# A nanobody interface with a YgjP-like metallopeptidase domain

Target, from a bacterial YgjP-like metallopeptidase domain-containing protein: MTEPDRKRAFKDRVHHWSEKLGVDVVWLGVRPMRNKWASCSTNGYLNFSTDLLGLRQELWDYVIVHELLHFFIPNHGKLWKSLMRAHLGEYEAHEIELKKIVHDFALQQSRQR

Starting nanobody: EVQLVESGGGLVQPGRSLTLSCAASGFPVSKRAMGWYRQAPGKQRELVAAIWLVIIKYIDSVRGRFTISRDNAKNSIYLQMNSLRPEDTALYYCARITFSFNDLDAVKYWGQGTQVTVSS

Predicted starting complex, target first:
Amino acid sequence: MTEPDRKRAFKDRVHHWSEKLGVDVVWLGVRPMRNKWASCSTNGYLNFSTDLLGLRQELWDYVIVHELLHFFIPNHGKLWKSLMRAHLGEYEAHEIELKKIVHDFALQQSRQR
Amino acid sequence: EVQLVESGGGLVQPGRSLTLSCAASGFPVSKRAMGWYRQAPGKQRELVAAIWLVIIKYIDSVRGRFTISRDNAKNSIYLQMNSLRPEDTALYYCARITFSFNDLDAVKYWGQGTQVTVSS
């Protein structure tokens, strides 16, 4: 699958979750980002890292649902965790894996300086 | 076309109750963040209550007195207002919310409003 094909598939996945969670995304971008997977502006603009495009769909789903819930839930308390589990099941392994990937990117960039 | 039509406002005495209704068309209320907002004369519109998924939010001044609910079969949301006070006097709006309960720019669609007046 080419990068444009992966980008389209990822954006389709974001729209799938947006419909399922009832969250209206004003603008959706996929762009290079350093040491983070996603950001959400106060204006409802949602950006995801191009680094996600090479990862499997379970990791996409974790990052997508994580960000969409934050439109209305500002922290990682019991409510956020409950909704994550309701929609993704046992999501904690994906969280750990993504943190390791970010850490490895940061170490690699640090060594190359 | 999306429409939000409020009803149920009126003039009531302090301590009495009213139920506001909002009939939605063009989208299912069960699938969206919805809310009630109010605007008193000379003031900015403010959130009163919101509902999204299993989450219900109220501003402090109405907590325990007002109840937001929805009826998916009638594609409607409601605001039950008990123990009404003069400071609840306002034009009440139904809203579909996109990305924040507290940002008026996050409201995608507004109704025309229904007047609630609480006076002796």
């Amino acid at each position: 699958m080419t990068e444009p094909d992966r980008k389209r598939a990822f954006k389709d996945r974001v729209h799938h979750w947006s419909e399922k969670l009832g969250v209206d995304v004003v603008w959706l971008g996929v762009r290079p980002m350093r040491n983070k997977w996603a950001s959400c502006s106060t204006n409802g603009y949602l950006n995801f890292s191009t680094d996600l495009l090479g990862l499997r769909q379970e990791l996409w789903d974790y990052v997508i649902v994580h960000e969409l819930l934050h439109f209305f839930i500002p922290n990682h308390g019991k409510l956020w965790k409950s909704l994550m589990r309701a929609h993704l099941g046992e999501y904690e392994a994906h969280e750990i894996e993504l943190k390791k990937i970010v850490h490895d990117f940061a170490l690699q960039q640090s060594r190359q300086r | 076309e999306v429409q939000l039509v409020e009803s149920g406002g009126g003039l009531v005495q302090p301590g009495r109750s009213l139920t506001l209704s909002c009939a939605a068309s063009g989208f299912p209320v069960s699938k969206r963040a919805m809310g009630w907002y109010r605007q008193a004369p000379g003031k900015q519109r403010e959130l009163v209550a919101a509902i999204w998924l299993v989450i219900i939010k109220y501003i402090d001044s109405v907590r325990g007195r007002f109840t937001i609910s929805r009826d998916n079969a009638k594609n409607s949301i409601y605001l039950q207002m008990n123990s009404l006070r003069p400071e609840d006097t306002a034009l009440y709006y139904c809203a579909r919310i996109t990305f924040s309960f507290n940002d008026l720019d996050a409201v995608k669609y507004w109704g025309q409003g229904t007047q609630v007046t609480v006076s002796s």

The target site combines hydrophobic helix residues, including Leu69, Phe71, Phe72 and Leu79, with loops bearing Gly22, Val23, Asp24, Val26 and Asn43. All structures and outcomes here come from computation rather than measurement. Substitutions are always in the binder, which is numbered sequentially, not by an antibody scheme. Each trial alters the working design, meaning the best so far.

## Around target Phe71 and Phe72

Problem: In CDR1, Ala33 rests against target Phe72. If built, would Ala33→Tyr bind better than the starting design?

Solution: Probably not; it is predicted to fall far short. No reliable binding arrangement emerges, perhaps because a ring cannot fit where the methyl group sits.

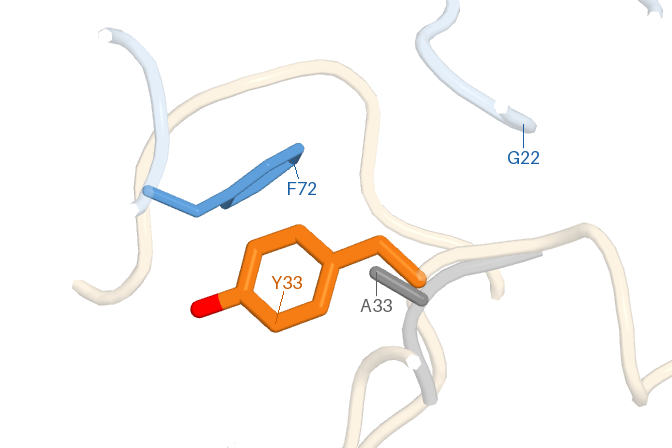
Ala33→Tyr near target Gly22 and Phe72, with the old side chain gray, the new one orange and target residues blue. These views use one predicted model apiece and draw its polar contacts as dashes; the discussion ignores those that don't recur across predictions.

Problem: CDR1's Lys31 grazes target Gly22. CDR2's Trp52 hydrogen-bonds to the target's Leu21 backbone and nestles against its Val23, Leu69, Phe72 and Ile73. Is Lys31→Ile + Trp52→Met an improvement?

Solution: No, it is a large predicted step backward, with no dependable pose. Losing the broad indole ring is a plausible cause, though the two effects are not separated.

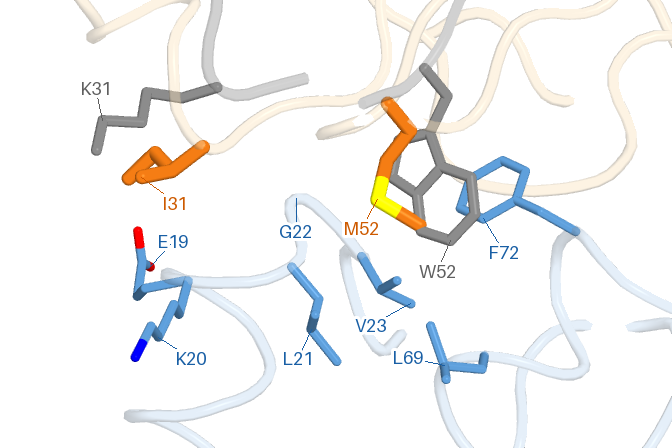
Lys31→Ile + Trp52→Met near target Leu21, Gly22, Val23 and Phe72.

Problem: CDR3's Phe99 lies against target Val26, Thr42, Asn43, Gly44 and Phe71. What does Phe99→Tyr do to binding?

Solution: It strengthens predicted binding and is carried forward. Tyrosine keeps those contacts except Thr42. Its hydroxyl may suit this partly polar patch, but the contacts do not explain the gain.

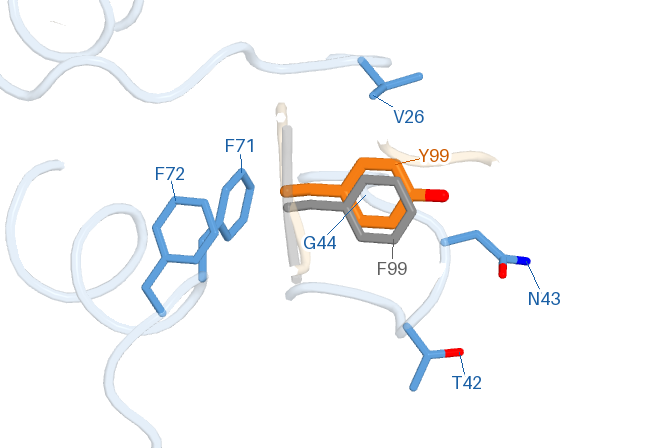
Phe99→Tyr among target Val26, Asn43, Gly44 and Phe71.

Problem: Binder Trp52 retains its hydrophobic neighbours and now hydrogen-bonds to the target backbone at Leu21 and Gly22. What is the net effect of Trp52→Ile?

Solution: A large loss in modelled binding, leaving the binder's placement uncertain. Isoleucine is smaller and has no side-chain hydrogen-bond donor, so hydrophobicity alone seems insufficient.

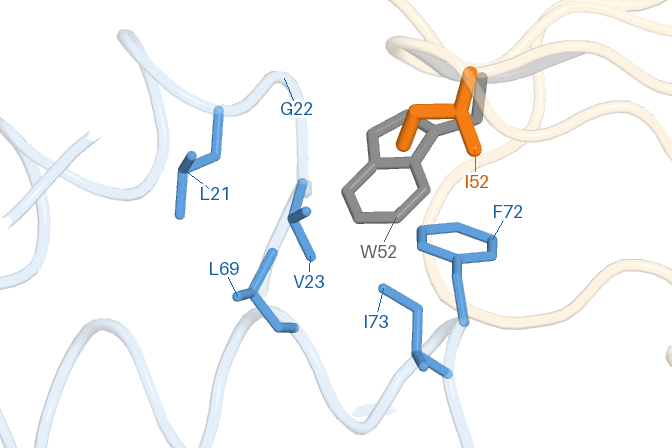
Trp52→Ile among target Leu21, Val23, Leu69, Phe72 and Ile73.

## CDR3 beside target Asp24 and Phe72

Problem: Binder Arg96 forms a salt bridge with target Asp24, which binder Thr98 also touches. Would Arg96→Tyr + Thr98→Gly beat the working design?

Solution: Most likely, yes; predicted binding improves, and both are kept. Tyr96 leans on and hydrogen-bonds to target Asp24, while Gly98 bonds to it backbone to backbone. Binder Lys108 takes over the salt bridge, and binder Tyr99 gains a hydrogen bond to the target's Asn43 backbone. This reorganized network probably helps, though neither substitution can be credited alone.

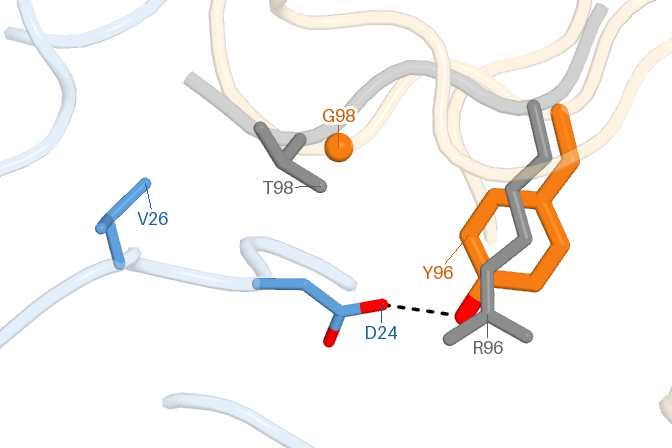
Arg96→Tyr + Thr98→Gly beside target Asp24 and Val26.

Problem: Binder Ile97 sits against target Phe72. Is Ile97→Arg an improvement?

Solution: No, predicted binding is far worse. Arginine finds no stable partner, binder Tyr96 loses its packing against target Asp24, and binder Tyr99 loses its hydrogen bond. A long, charged side chain probably fits poorly here and disturbs the loop.

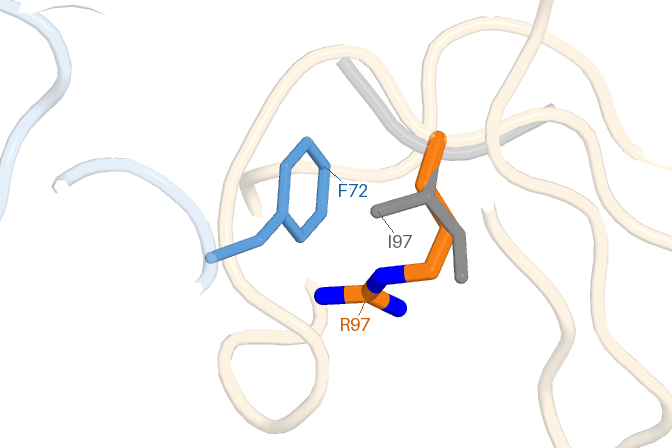
Ile97→Arg beside target Phe72.

Problem: Target Asp24 has a hydrogen bond and packing from binder Tyr96, plus a salt bridge from binder Lys108. What does Tyr96→Arg + Lys108→Ser do to binding?

Solution: Nothing notable; computed binding holds steady, and the pair is not adopted. Arg96 supplies the salt bridge and Ser108 the hydrogen bond, suggesting that the positions can trade roles. Binder Arg32 also exchanges its salt bridge to target Glu19 for contact with target Gly22.

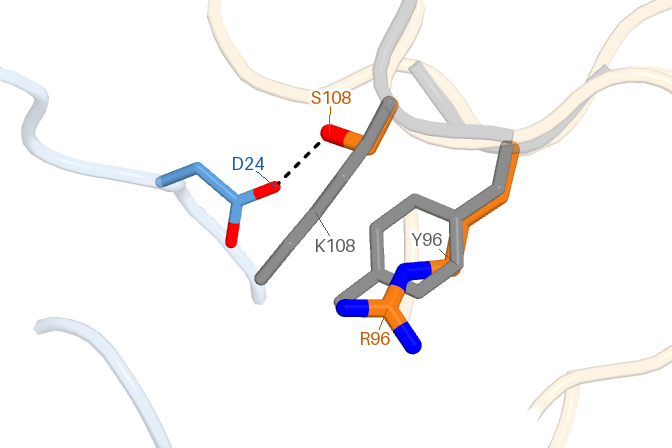
Tyr96→Arg + Lys108→Ser beside target Asp24.

## Along the target from Glu19 to Val26

Problem: In CDR1, Arg32 holds target Glu19 through a salt bridge and a hydrogen bond to its backbone. CDR2's Leu53 meets target Leu83. What is the net effect of Arg32→Lys + Leu53→Arg?

Solution: A large predicted loss. Lys32 pairs with target Asp24, Arg53 bonds to the target's Lys20 backbone, and binder Trp52 gains packing against target Leu21. These contacts may not repay replacing a leucine pairing with a charge.

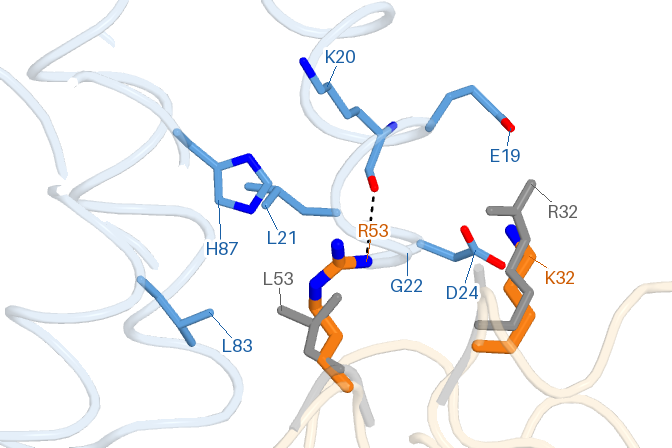
Arg32→Lys + Leu53→Arg near target Glu19, Lys20, Asp24 and Leu83.

Problem: Binder Trp52 spans the target's Leu21 backbone and hydrophobic patch, while binder Gly98 bonds to the target's Asp24 backbone. Would Trp52→Val + Gly98→His outdo the working design?

Solution: Probably not; it is expected to bind far worse, and no convincing complex forms. Valine probably leaves the indole's space unfilled, as isoleucine would. Histidine's share is unknown.

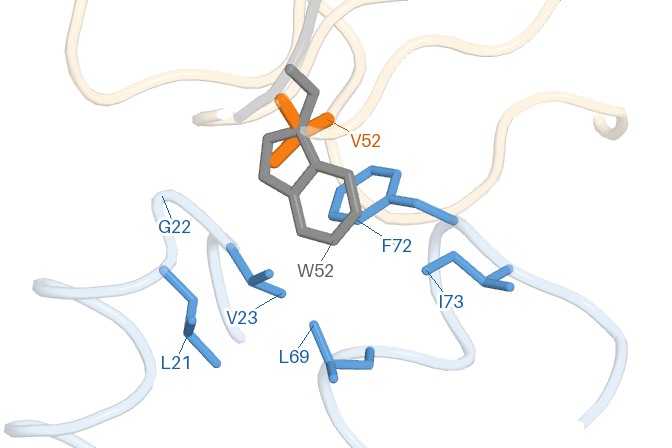
Trp52→Val among target Val23, Leu69, Phe72 and Ile73.

Problem: Binder Arg32 pairs with target Glu19, and binder Ala33 touches target Phe72. Is Arg32→Gln + Ala33→Gln an improvement?

Solution: No, it is a major predicted setback, without a trustworthy pose. Crowding at position 33 would fit the earlier tyrosine result, though either substitution could contribute.

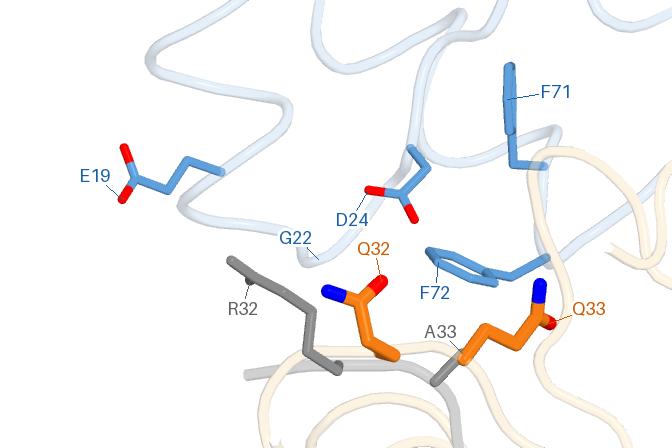
Arg32→Gln + Ala33→Gln near target Glu19 and Phe72.

Problem: Binder Arg32 engages target Glu19, while binder Tyr99 covers target Val26, Asn43, Gly44 and Phe71. What does Arg32→Tyr + Tyr99→Val do to binding?

Solution: It sharply weakens modelled binding, and the pose is unresolved. Valine lacks tyrosine's reach and hydroxyl, which may explain part of the loss.

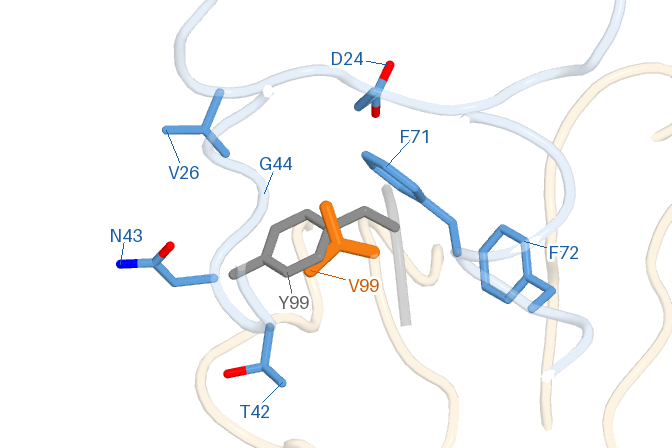
Tyr99→Val near target Val26, Asn43, Gly44 and Phe71.

Problem: CDR3's Lys108 forms a salt bridge with target Asp24. What is the net effect of Lys108→Val?

Solution: A large computed loss. Valine only brushes the aspartate, the binder shifts, and its Tyr96 packing and Tyr99 hydrogen bond disappear. Unlike the earlier serine variant, this one has no Arg96 to supply the charge, which probably matters.

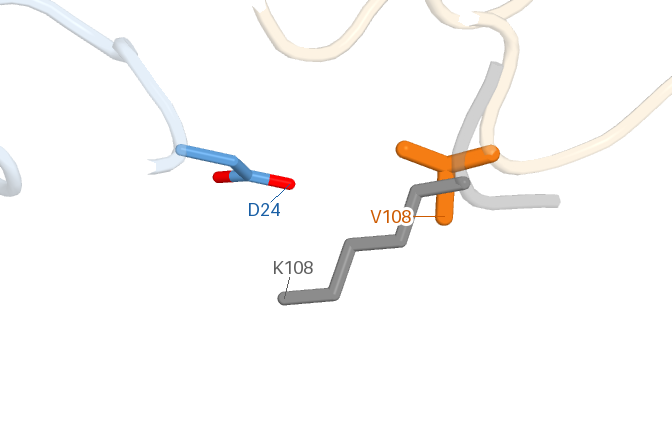
Lys108→Val beside target Asp24.

Problem: Binder Arg32 bonds to target Glu19, and binder Gly98 to the target's Asp24 backbone. Would Arg32→Pro + Gly98→Lys beat the working design?

Solution: Most likely, yes; the prediction improves, and both are carried forward. Lys98 keeps the backbone bond and adds packing against target Asp24, which binder Tyr96 gives up. Pro32 merely skims target Gly22, so the Glu19 bonds appear dispensable. Lysine's charge or proline's rigidity could be responsible.

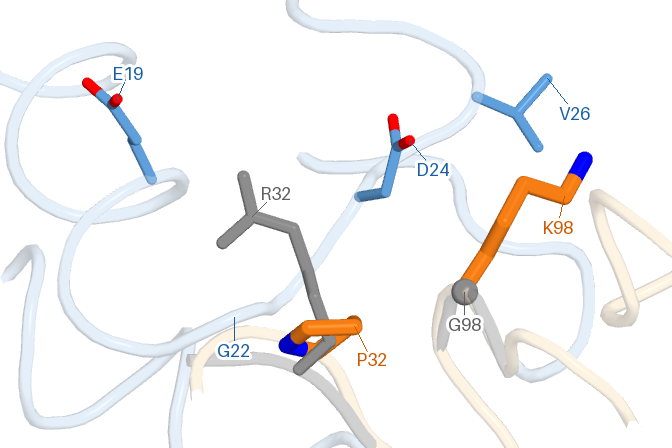
Arg32→Pro + Gly98→Lys near target Glu19, Gly22 and Asp24.

## The hydrophobic patch and its rim

Problem: In CDR3, Tyr99 lies between target Val26, Asn43, Gly44 and Phe71, and Phe101 meets target Phe72. Is Tyr99→Met + Phe101→Ile an improvement?

Solution: No, predicted binding drops steeply, and the binder cannot be placed reliably. Flat rings may fit these surfaces better than aliphatic chains, though the individual effects are unknown.

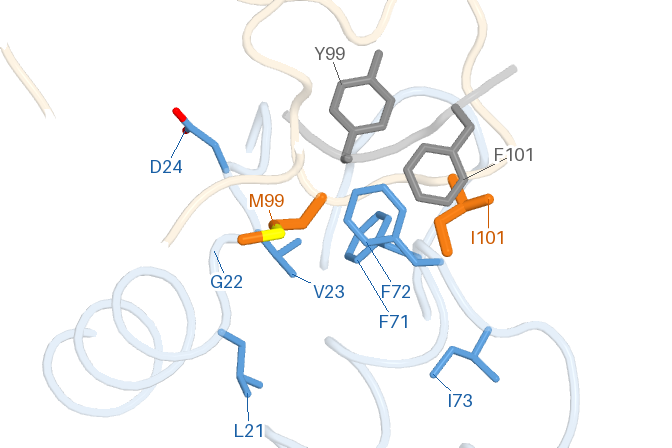
Tyr99→Met + Phe101→Ile, overlaid on the earlier design's pose, near target Phe71 and Phe72.

Problem: Binder Pro32 lightly touches target Gly22, while binder Lys98 lies along target Asp24 and bonds to its backbone. What does Pro32→Ser + Lys98→Ile do to binding?

Solution: It greatly weakens predicted binding, with no settled pose. Serine may loosen CDR1, or isoleucine, branched near the backbone like the original threonine, may hinder the backbone bond.

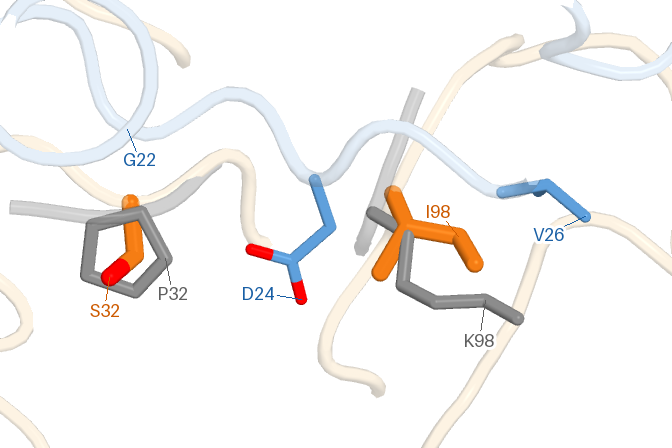
Pro32→Ser + Lys98→Ile near target Gly22, Asp24 and Val26.

Problem: Binder Lys31 grazes target Glu19, Leu21 and Gly22, and CDR3's Ser100 just reaches target Phe72. What is the net effect of Lys31→Tyr + Ser100→Tyr?

Solution: A large predicted loss, despite new contacts. Tyr31 meets target Glu19 and Gly22 and bonds to the Val23 backbone; Tyr100 meets target Pro74 and pairs backbones with target Phe71. Binder Tyr96 and Tyr99 also gain packing. However, binder Leu53 and Ile97 lose their hydrophobic contacts, and binder Lys98 its backbone bond. Those interactions probably matter more than the additions.

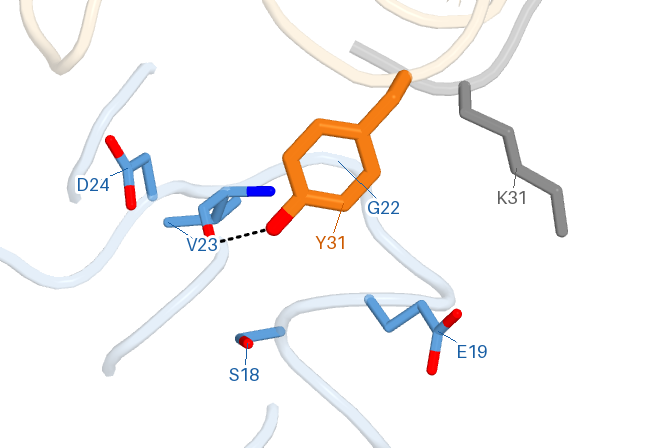
Lys31→Tyr near target Glu19, Gly22 and Val23.

Problem: Binder Trp52 and Tyr99 cover hydrophobic surface and bond to the target backbone at Leu21 and Asn43, respectively. Would Trp52→Val + Tyr99→Glu bind better?

Solution: Probably not; it falls far short in prediction and has no credible pose. Both rings are gone, and glutamate probably pays a penalty for burying its charge.

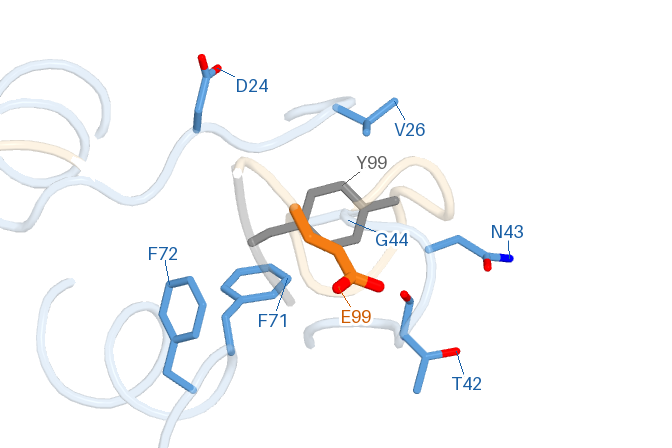
Tyr99→Glu, overlaid on the earlier design's pose, near target Val26, Asn43 and Phe71.

Problem: Binder Leu53 touches target Leu83, and binder Lys108 pairs with target Asp24. Is Leu53→Tyr + Lys108→Arg an improvement?

Solution: No, modelled binding is far worse. Arg108 preserves the salt bridge, but Tyr53 turns to target Leu21 and the Lys20 backbone, while binder Trp52 loses target Val23. Disturbed CDR2 packing is a likely cause, although arginine may contribute.

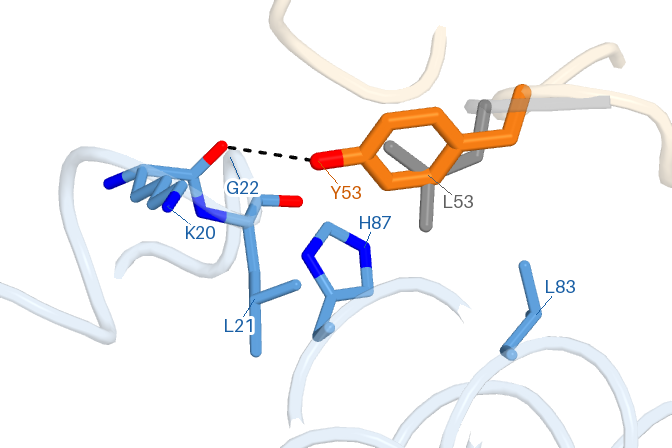
Leu53→Tyr near target Lys20, Leu21 and Leu83.

## The whole interface

The best design overall carries Arg32→Pro + Arg96→Tyr + Thr98→Lys + Phe99→Tyr. It is predicted to bind far better than the start, with moderate confidence in its interface.

Final nanobody: EVQLVESGGGLVQPGRSLTLSCAASGFPVSKPAMGWYRQAPGKQRELVAAIWLVIIKYIDSVRGRFTISRDNAKNSIYLQMNSLRPEDTALYYCAYIKYSFNDLDAVKYWGQGTQVTVSS

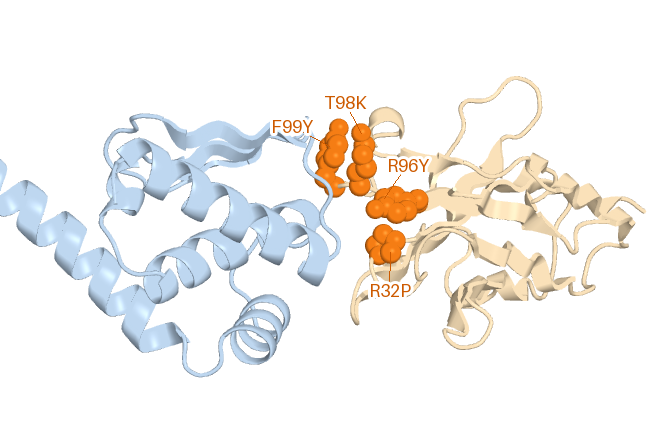
The final complex, with the target pale blue, the binder pale orange and side chains that differ from the start as orange spheres.

The predictions favor a binder that surrounds target Phe72 with a small Ala33, a broad, hydrogen-bonding Trp52 and hydrophobic Ile97 and Phe101. Aliphatic Leu53 and Ile55 extend this binder surface toward target Ile73, Leu79 and Leu83. Binder position 99 does best with tyrosine, which combines a ring with a hydrogen-bonding group. At target Asp24, the favored arrangement is a backbone hydrogen bond from binder position 98 and a positive partner such as Lys108.

They disfavor shrinking binder Trp52, enlarging Ala33, placing arginine at 97 or removing the charge at 108 without compensation. Variants that replace Leu53 or lose the ring at 99 also fare poorly, though always alongside another substitution. Extra contacts at the rim are not expected to help when they displace the central ones.